Client: How does an antibody grip a patch where greasy and aromatic side chains lie among aspartates and exposed loop backbone? That is the problem posed by this phosphopantetheine-containing protein from Saccharomonospora viridis.

The target sequence, possibly a single domain, is: MKSVTVEQIQSIITTKLEQLLMVDPGYIDLDTPVSVYGADSLMRAALVDEVESQLGLAVPASEFHDNPTVRDIAQHLHEAITGN

The starting Fv is: VH: DVQLQESGPSLVKPSQTLSLTCSVTGDSISNGMWSWIRKFPGNRLEYMGYVVPIGRTFYNPSLKSRISITRDTSKNQYYLDLNSVTTEDTATYYCANLLLDYWGQGTLVTVSA VL: DIVLTQSPATLSVTPGNSVSLSCRASQSISKHLHWYQQKSHESPRLLIKFASTLESGIPSRFSGSGSGTDFTLSINSVETEDFGMYFCQQGYQLPFTFGGGTKLEIK

Computed backbone of the complex, before any changes:
Amino acid sequence: MKSVTVEQIQSIITTKLEQLLMVDPGYIDLDTPVSVYGADSLMRAALVDEVESQLGLAVPASEFHDNPTVRDIAQHLHEAITGN
Amino acid sequence: DVQLQESGPSLVKPSQTLSLTCSVTGDSISNGMWSWIRKFPGNRLEYMGYVVPIGRTFYNPSLKSRISITRDTSKNQYYLDLNSVTTEDTATYYCANLLLDYWGQGTLVTVSA
Amino acid sequence: DIVLTQSPATLSVTPGNSVSLSCRASQSISKHLHWYQQKSHESPRLLIKFASTLESGIPSRFSGSGSGTDFTLSINSVETEDFGMYFCQQGYQLPFTFGGGTKLEIK
Repeated sequence: MKSVTVEQIQSIITTKLEQLLMVDPGYIDLDTPVSVYGADSLMRAALVDEVESQLGLAVPASEFHDNPTVRDIAQHLHEAITGN
Repeated sequence: DVQLQESGPSLVKPSQTLSLTCSVTGDSISNGMWSWIRKFPGNRLEYMGYVVPIGRTFYNPSLKSRISITRDTSKNQYYLDLNSVTTEDTATYYCANLLLDYWGQGTLVTVSA
Repeated sequence: DIVLTQSPATLSVTPGNSVSLSCRASQSISKHLHWYQQKSHESPRLLIKFASTLESGIPSRFSGSGSGTDFTLSINSVETEDFGMYFCQQGYQLPFTFGGGTKLEIK
């Protein structure tokens, strides 16, 4: 079983967001709140679902405080996956 | 590398529609996110809104339903339409990318009878 | 909307001296505060992103600090090319908003 990294989760989220917004790689900034790109709660759920699907994990839905970035979401999911 | 240039009329009469074009060179607009900003006399800046490649927009609520931002990928251009202008819409108008790293040169639009 | 209050409105400085410009947000915006310079007849130029990250091509005499609601732009040893308007901008939530600006002028 290969270990999951925050960077791997960031890449999954970024790629999915690029697909949903139809933008080329490089347009999504990891440190900008996803809501700035127009990501509503349904789109954020789709990002989490993509991470779970690619990694084969079930992570309970959780609420983020204060406009999460891609980096925030990735860190949160990584902590959930690694049991901290 | 990426350059943005605003074009359009410099004088618009009250109640008319202000229409501006942003021409983009050095990159394709089909895969980017593009904004309009304006600067009023007295140095107040206002973010007006953006358009993304699939046509989804965000508009500043301060502009209500007066604003429309559209794009034409075949011309590598995007557009601002601001309806029912008044003298309070006199400003320098800028195009820029979503996160405001790249700005055009700006074009002054005066609204006067 | 998030209101950004810049102070002072005008700052007079002799070239070679150092200055600090203040930007205060009406609510926490974490580190999502960006600084721009605008000289006469030019478009705004990004100086500092995310409160403290220097944009490529910007001289190292510019620096930024702060988080939450209180932010500072510092210019160490002001040069004659630095005179002009400085704006802060929050990228935390839409609509993006700007401060009212600080004019940096020769003393």

Consultant: It must cover nonpolar surface while satisfying the polar groups it buries. Every structure and outcome here is computed, with no laboratory measurement behind it. Numbering runs sequentially along each chain: H: marks heavy, L: marks light, and target residues have no prefix. Each design is compared with the reference, the best so far.

Client: H:Y50, in CDR-H2, hydrogen-bonds to the V36 backbone. True or false: H:Y50F is predicted to favor binding.

Consultant: False; it is predicted to disfavor binding, and no reliable pose emerges. Phenylalanine lacks the hydroxyl, which probably helps satisfy the target's backbone here.

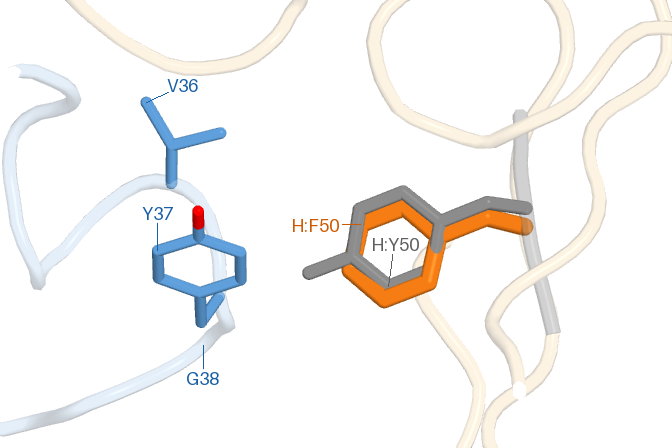
H:Y50F beside V36, Y37 and G38, with the old side chain gray, the new one orange and target residues blue. Throughout, dashed lines are the polar contacts of just the one model drawn; only those that persist from model to model count as bonds in the text.

Client: H:I54 rests against M22, H:R56 bonds to the G38 backbone, and L:L94 covers V36. Could H:I54L+H:R56Y+L:L94K boost predicted binding?

Consultant: No, it likely reduces it, and the pose is uncertain. A charged lysine seems a poor partner for valine, but any of these swaps could be responsible.

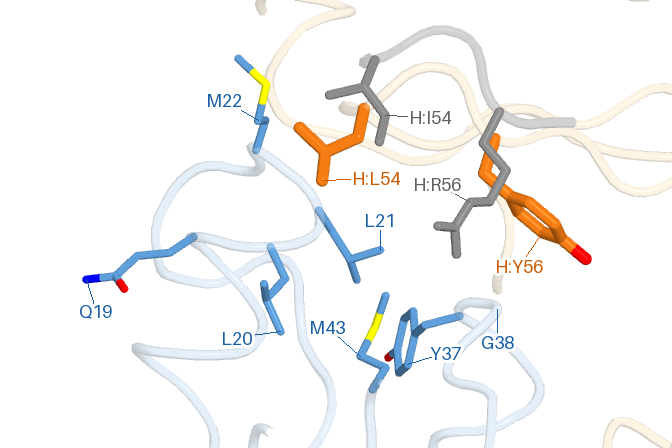
H:I54L and H:R56Y, laid onto the reference pose, near L21, M22 and G38.

Client: H:S30 grazes M22, H:N31 hydrogen-bonds to D24, and H:L98 leans on Y37. Does H:S30D+H:N31T+H:L98V favor or disfavor modelled binding?

Consultant: It disfavors it strongly, leaving no trustworthy pose. A new carboxylate near D24, altered hydrogen bonding and a shorter reach toward Y37 are all plausible costs.

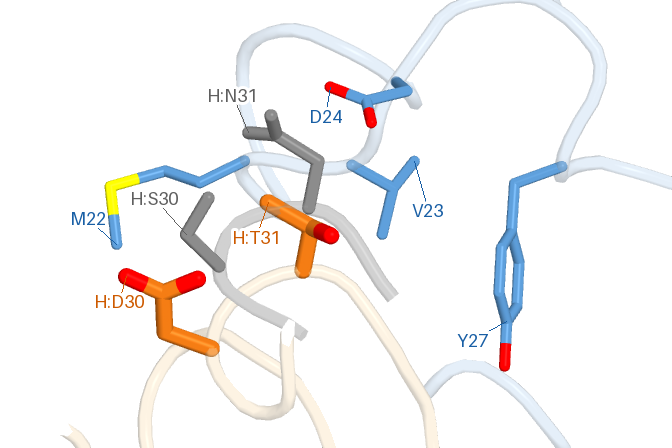
H:N31T and H:S30D near M22, V23, D24 and Y27.

Client: Besides H:N31 at D24, H:P53 sits against V23, and H:L99 skims D29, T32, V36 and Y37. Does H:N31H+H:P53S+H:L99N show enhanced predicted affinity?

Consultant: No, comparable, so the reference stays. Histidine touches D24 without the hydrogen bonds, serine bonds to the M22 backbone, and H:N99 finds no lasting partner. H:M33 shifts from V23 to Y27, which loses its bond to H:D27. Gains and losses may cancel.

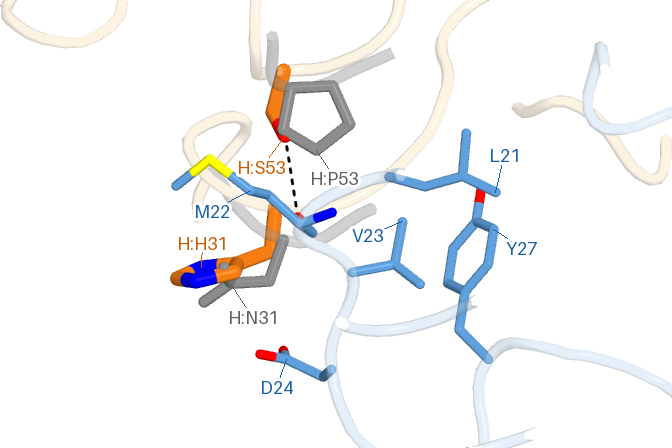
H:N31H and H:P53S near M22, V23 and D24.

Client: H:P53 contacts V23, and L:F96, in CDR-L3, contacts V36. True or false: H:P53N+L:F96L is expected to favor binding.

Consultant: True, and this becomes the reference. The new residues only brush M22 and V36. H:M33 leaves V23 for Y27, adding a backbone hydrogen bond, while the H:D27 and H:Y50 bonds disappear. The interface may be reseating, but these contacts do not clearly explain the gain or credit either swap.

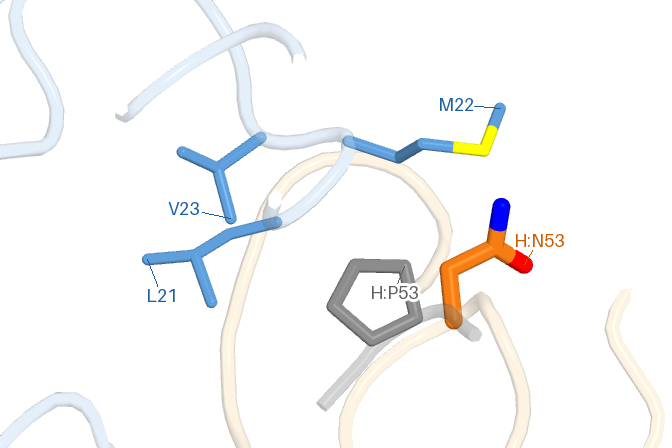
H:P53N near L21, M22 and V23.

Client: L:L96 now just reaches V36. Could L:L96V boost predicted binding?

Consultant: No, it likely reduces it. Valine makes no consistent contact with the target and is probably too short to reach V36.

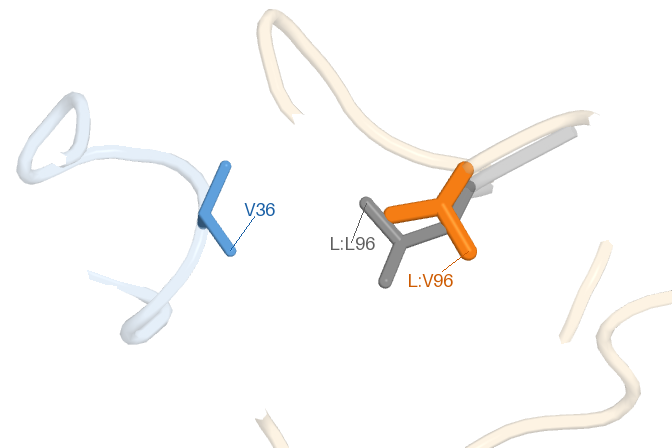
L:L96V beside V36.

Client: L:G91, in the same loop, lightly touches P33 and V36. Does L:G91M favor or disfavor binding in the prediction?

Consultant: It favors it, and the reference now includes this swap. Methionine settles against V36, plausibly filling space that glycine leaves empty. H:M33 regains V23, H:Y50 bonds to the Y37 backbone, and H:N53 takes over M22 from H:I54.

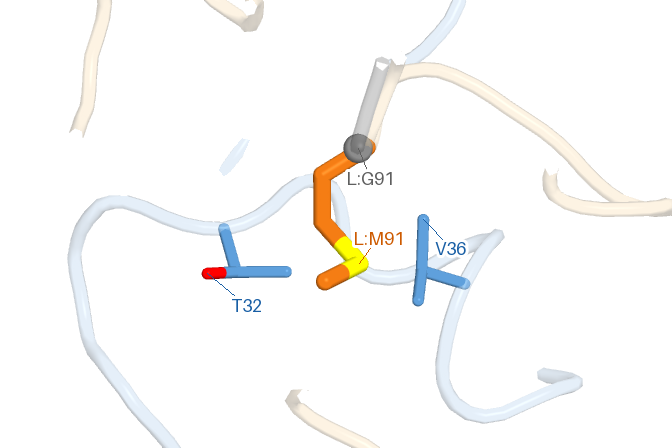
L:G91M near T32 and V36.

Client: L:Y92 bonds to the D66 backbone, uses its own backbone to bond with S35, and lies against N67. Does L:Y92I show enhanced predicted affinity?

Consultant: No, greatly diminished. Isoleucine retains only the N67 contact, and neighboring L:Q93 loses its bond to N67. Tyrosine's long ring and polar tip seem to suit this polar edge better than a short branched hydrocarbon.

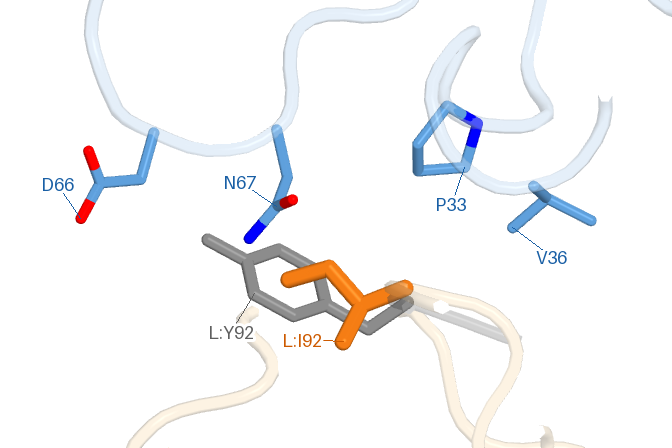
L:Y92I near P33, V36, D66 and N67.

Client: H:G32 grazes V23 and Y27, while L:L96 now sits against V36. True or false: H:G32L+L:L96F is predicted to favor binding.

Consultant: False; predicted binding falls sharply, with no dependable pose. Leucine may crowd CDR-H1, or the restored phenylalanine may compete for room with L:M91.

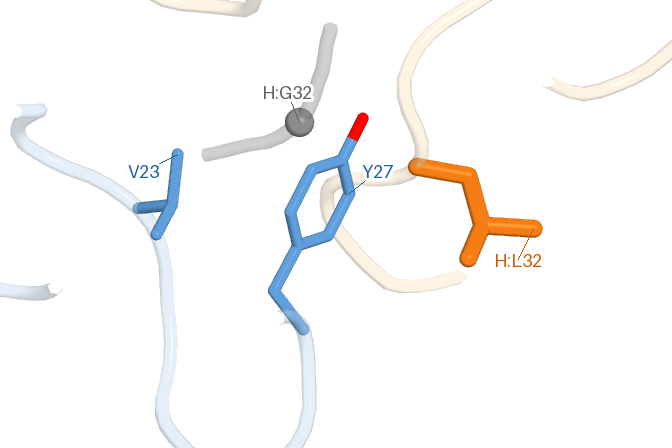
H:G32L near V23 and Y27.

Client: H:R56 still bonds to the G38 backbone. Could H:R56M boost expected binding?

Consultant: No, it likely stays level, and the reference stands. Methionine and H:I54 contact L21, and H:Y50 moves its bond to the G38 backbone. Some V23 and M22 packing goes, and H:D27 approaches the like-charged D24. The arginine's charge appears dispensable.

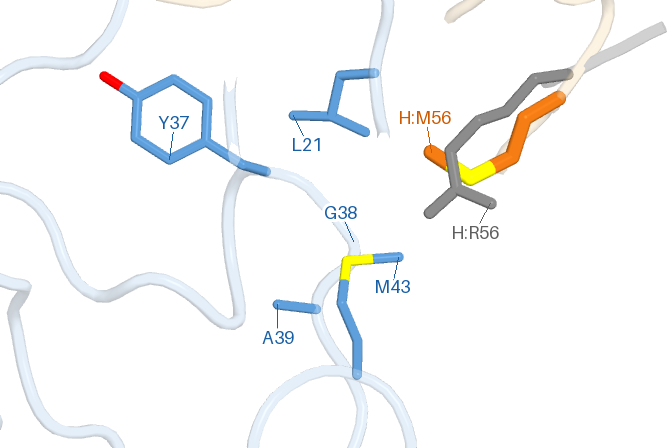
H:R56M near L21, Y37 and G38.

Client: H:M33 touches V23, Y27 and Y37, with a backbone bond to Y27. H:R56 bonds to G38, and L:F50 rests on D31. Does H:M33F+H:R56N+L:F50N favor or disfavor modelled binding?

Consultant: It favors it, so all three enter the reference. H:F33 gives up the backbone bond but adds I28 to its packing partners, suggesting that a ring fills this hydrophobic cluster well. H:N56 bonds to the L21 backbone, L:N50 hardly meets D31, and H:N53 stops packing against M22. No swap can take sole credit.

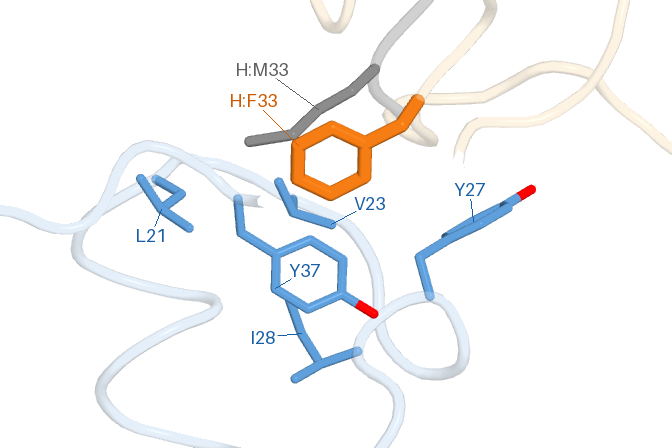
H:M33F among V23, Y27, I28 and Y37.

Client: H:S28 makes a backbone bond to Y27, H:N31 touches V23 and bonds to D24, and H:G32 skims Y27. Does H:S28T+H:N31V+H:G32P show enhanced predicted affinity?

Consultant: No, diminished. Valine meets Y27, proline meets V23 and Y27, and threonine has no stable contact. The added packing apparently fails to repay the lost hydrogen bonds, and proline may distort the loop.

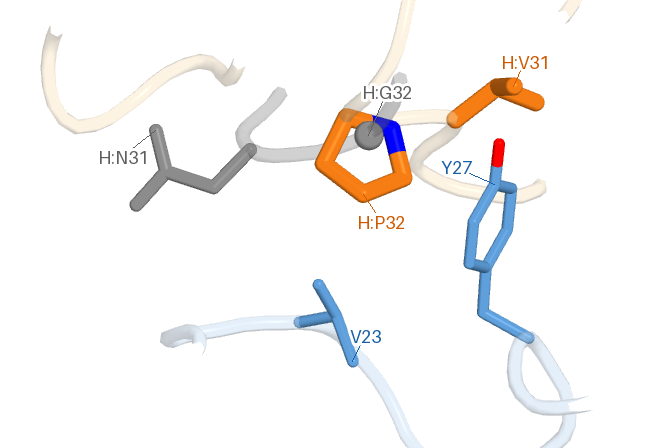
H:N31V and H:G32P near V23 and Y27, with the old binder laid onto the new pose.

Client: H:S30 bonds to Y27, H:L98 covers V36 and Y37, and L:Y92 engages S35, D66 and N67. True or false: H:S30G+H:L98F+L:Y92K is expected to favor binding.

Consultant: False; it is expected to disfavor it heavily. Glycine only brushes D24, phenylalanine keeps both partners, and lysine holds just N67. Packing against D24, T32 and V36 also thins elsewhere. Losing the tyrosine is a likely contributor, given L:Y92I.

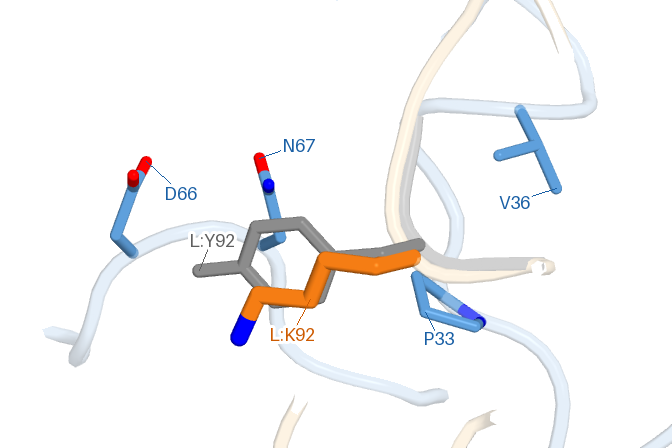
L:Y92K near P33, V36, D66 and N67.

Client: H:Y50 bonds to the Y37 backbone, and H:L99, in CDR-H3, lies against D29 and T32. Could H:Y50D+H:L99I boost predicted binding?

Consultant: No, it likely reduces it greatly. Aspartate loses touch with the target, and isoleucine turns to Y27 and Y37. H:N31 and H:F33 lose V23, and the backbone pairing with D24 breaks, despite new packing at M22 and Y27. A short acid probably cannot replace tyrosine's reach, though both swaps may matter.

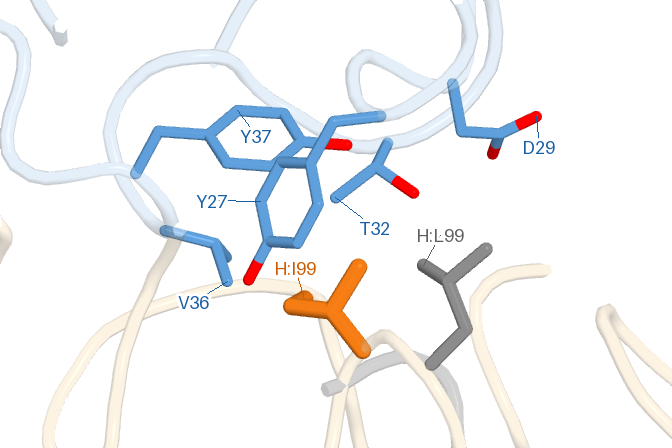
H:L99I near Y27, D29, T32 and Y37.

Client: H:F33 fills the V23, Y27, I28 and Y37 cluster, H:L98 covers V36 and Y37, and L:L94 meets V36. Does H:F33Y+H:L98Y+L:L94F favor or disfavor predicted binding?

Consultant: It disfavors it severely, and no convincing pose forms. Enlarging all three may overfill the interface or bury hydroxyls without partners.

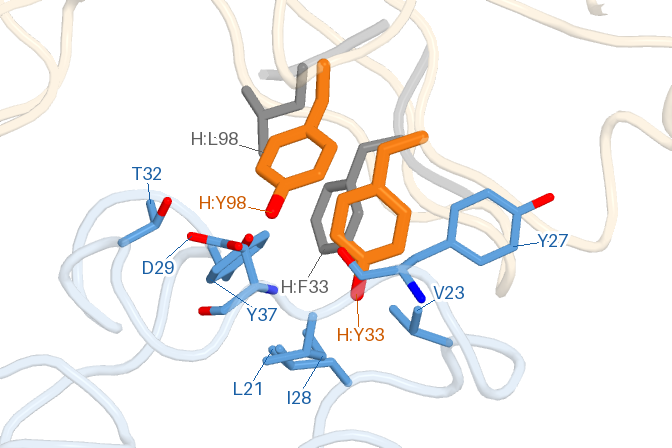
H:F33Y and H:L98Y, laid onto the reference pose, near V23, Y27, I28 and Y37.

Client: Which design comes out best overall?

Consultant: The one carrying H:M33F+H:P53N+H:R56N+L:F50N+L:G91M+L:F96L. It is predicted to bind far better than the start, with a confidently modelled interface.

Its sequence is: VH: DVQLQESGPSLVKPSQTLSLTCSVTGDSISNGFWSWIRKFPGNRLEYMGYVVNIGNTFYNPSLKSRISITRDTSKNQYYLDLNSVTTEDTATYYCANLLLDYWGQGTLVTVSA VL: DIVLTQSPATLSVTPGNSVSLSCRASQSISKHLHWYQQKSHESPRLLIKNASTLESGIPSRFSGSGSGTDFTLSINSVETEDFGMYFCQQMYQLPLTFGGGTKLEIK

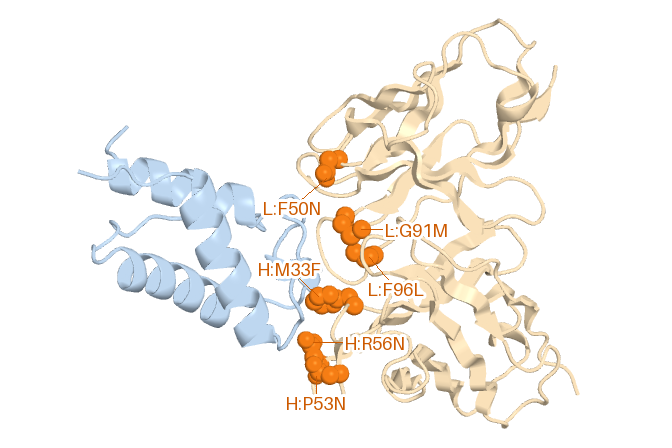
The whole final complex, with the target pale blue, the binder pale orange and side chains changed from the start as orange spheres.

Client: What does this target want from a binder?

Consultant: The predictions favor a snug nonpolar center: phenylalanine at H:33 against V23, Y27, I28 and Y37, and leucines at H:98, L:94 and L:96 around V36. Methionine beats glycine at L:91, although it is not among the final pose's main contacts.

Around that center they favor neutral polar groups and backbone hydrogen bonds: H:S28 and H:S30 at Y27, H:N31 at D24, and H:N53 and H:N56 at the M22 and L21 backbones, though H:56 also tolerates methionine or arginine. Single swaps support keeping tyrosine at H:50, beside the Y37 backbone, and especially at L:92, against S35, D66 and N67.

They argue against replacing those tyrosines or shortening L:96 to valine. Less certainly, since the swaps come in groups, avoid replacing glycine at H:32, adding charge beside V36 or D24, and crowding the center with larger aromatics.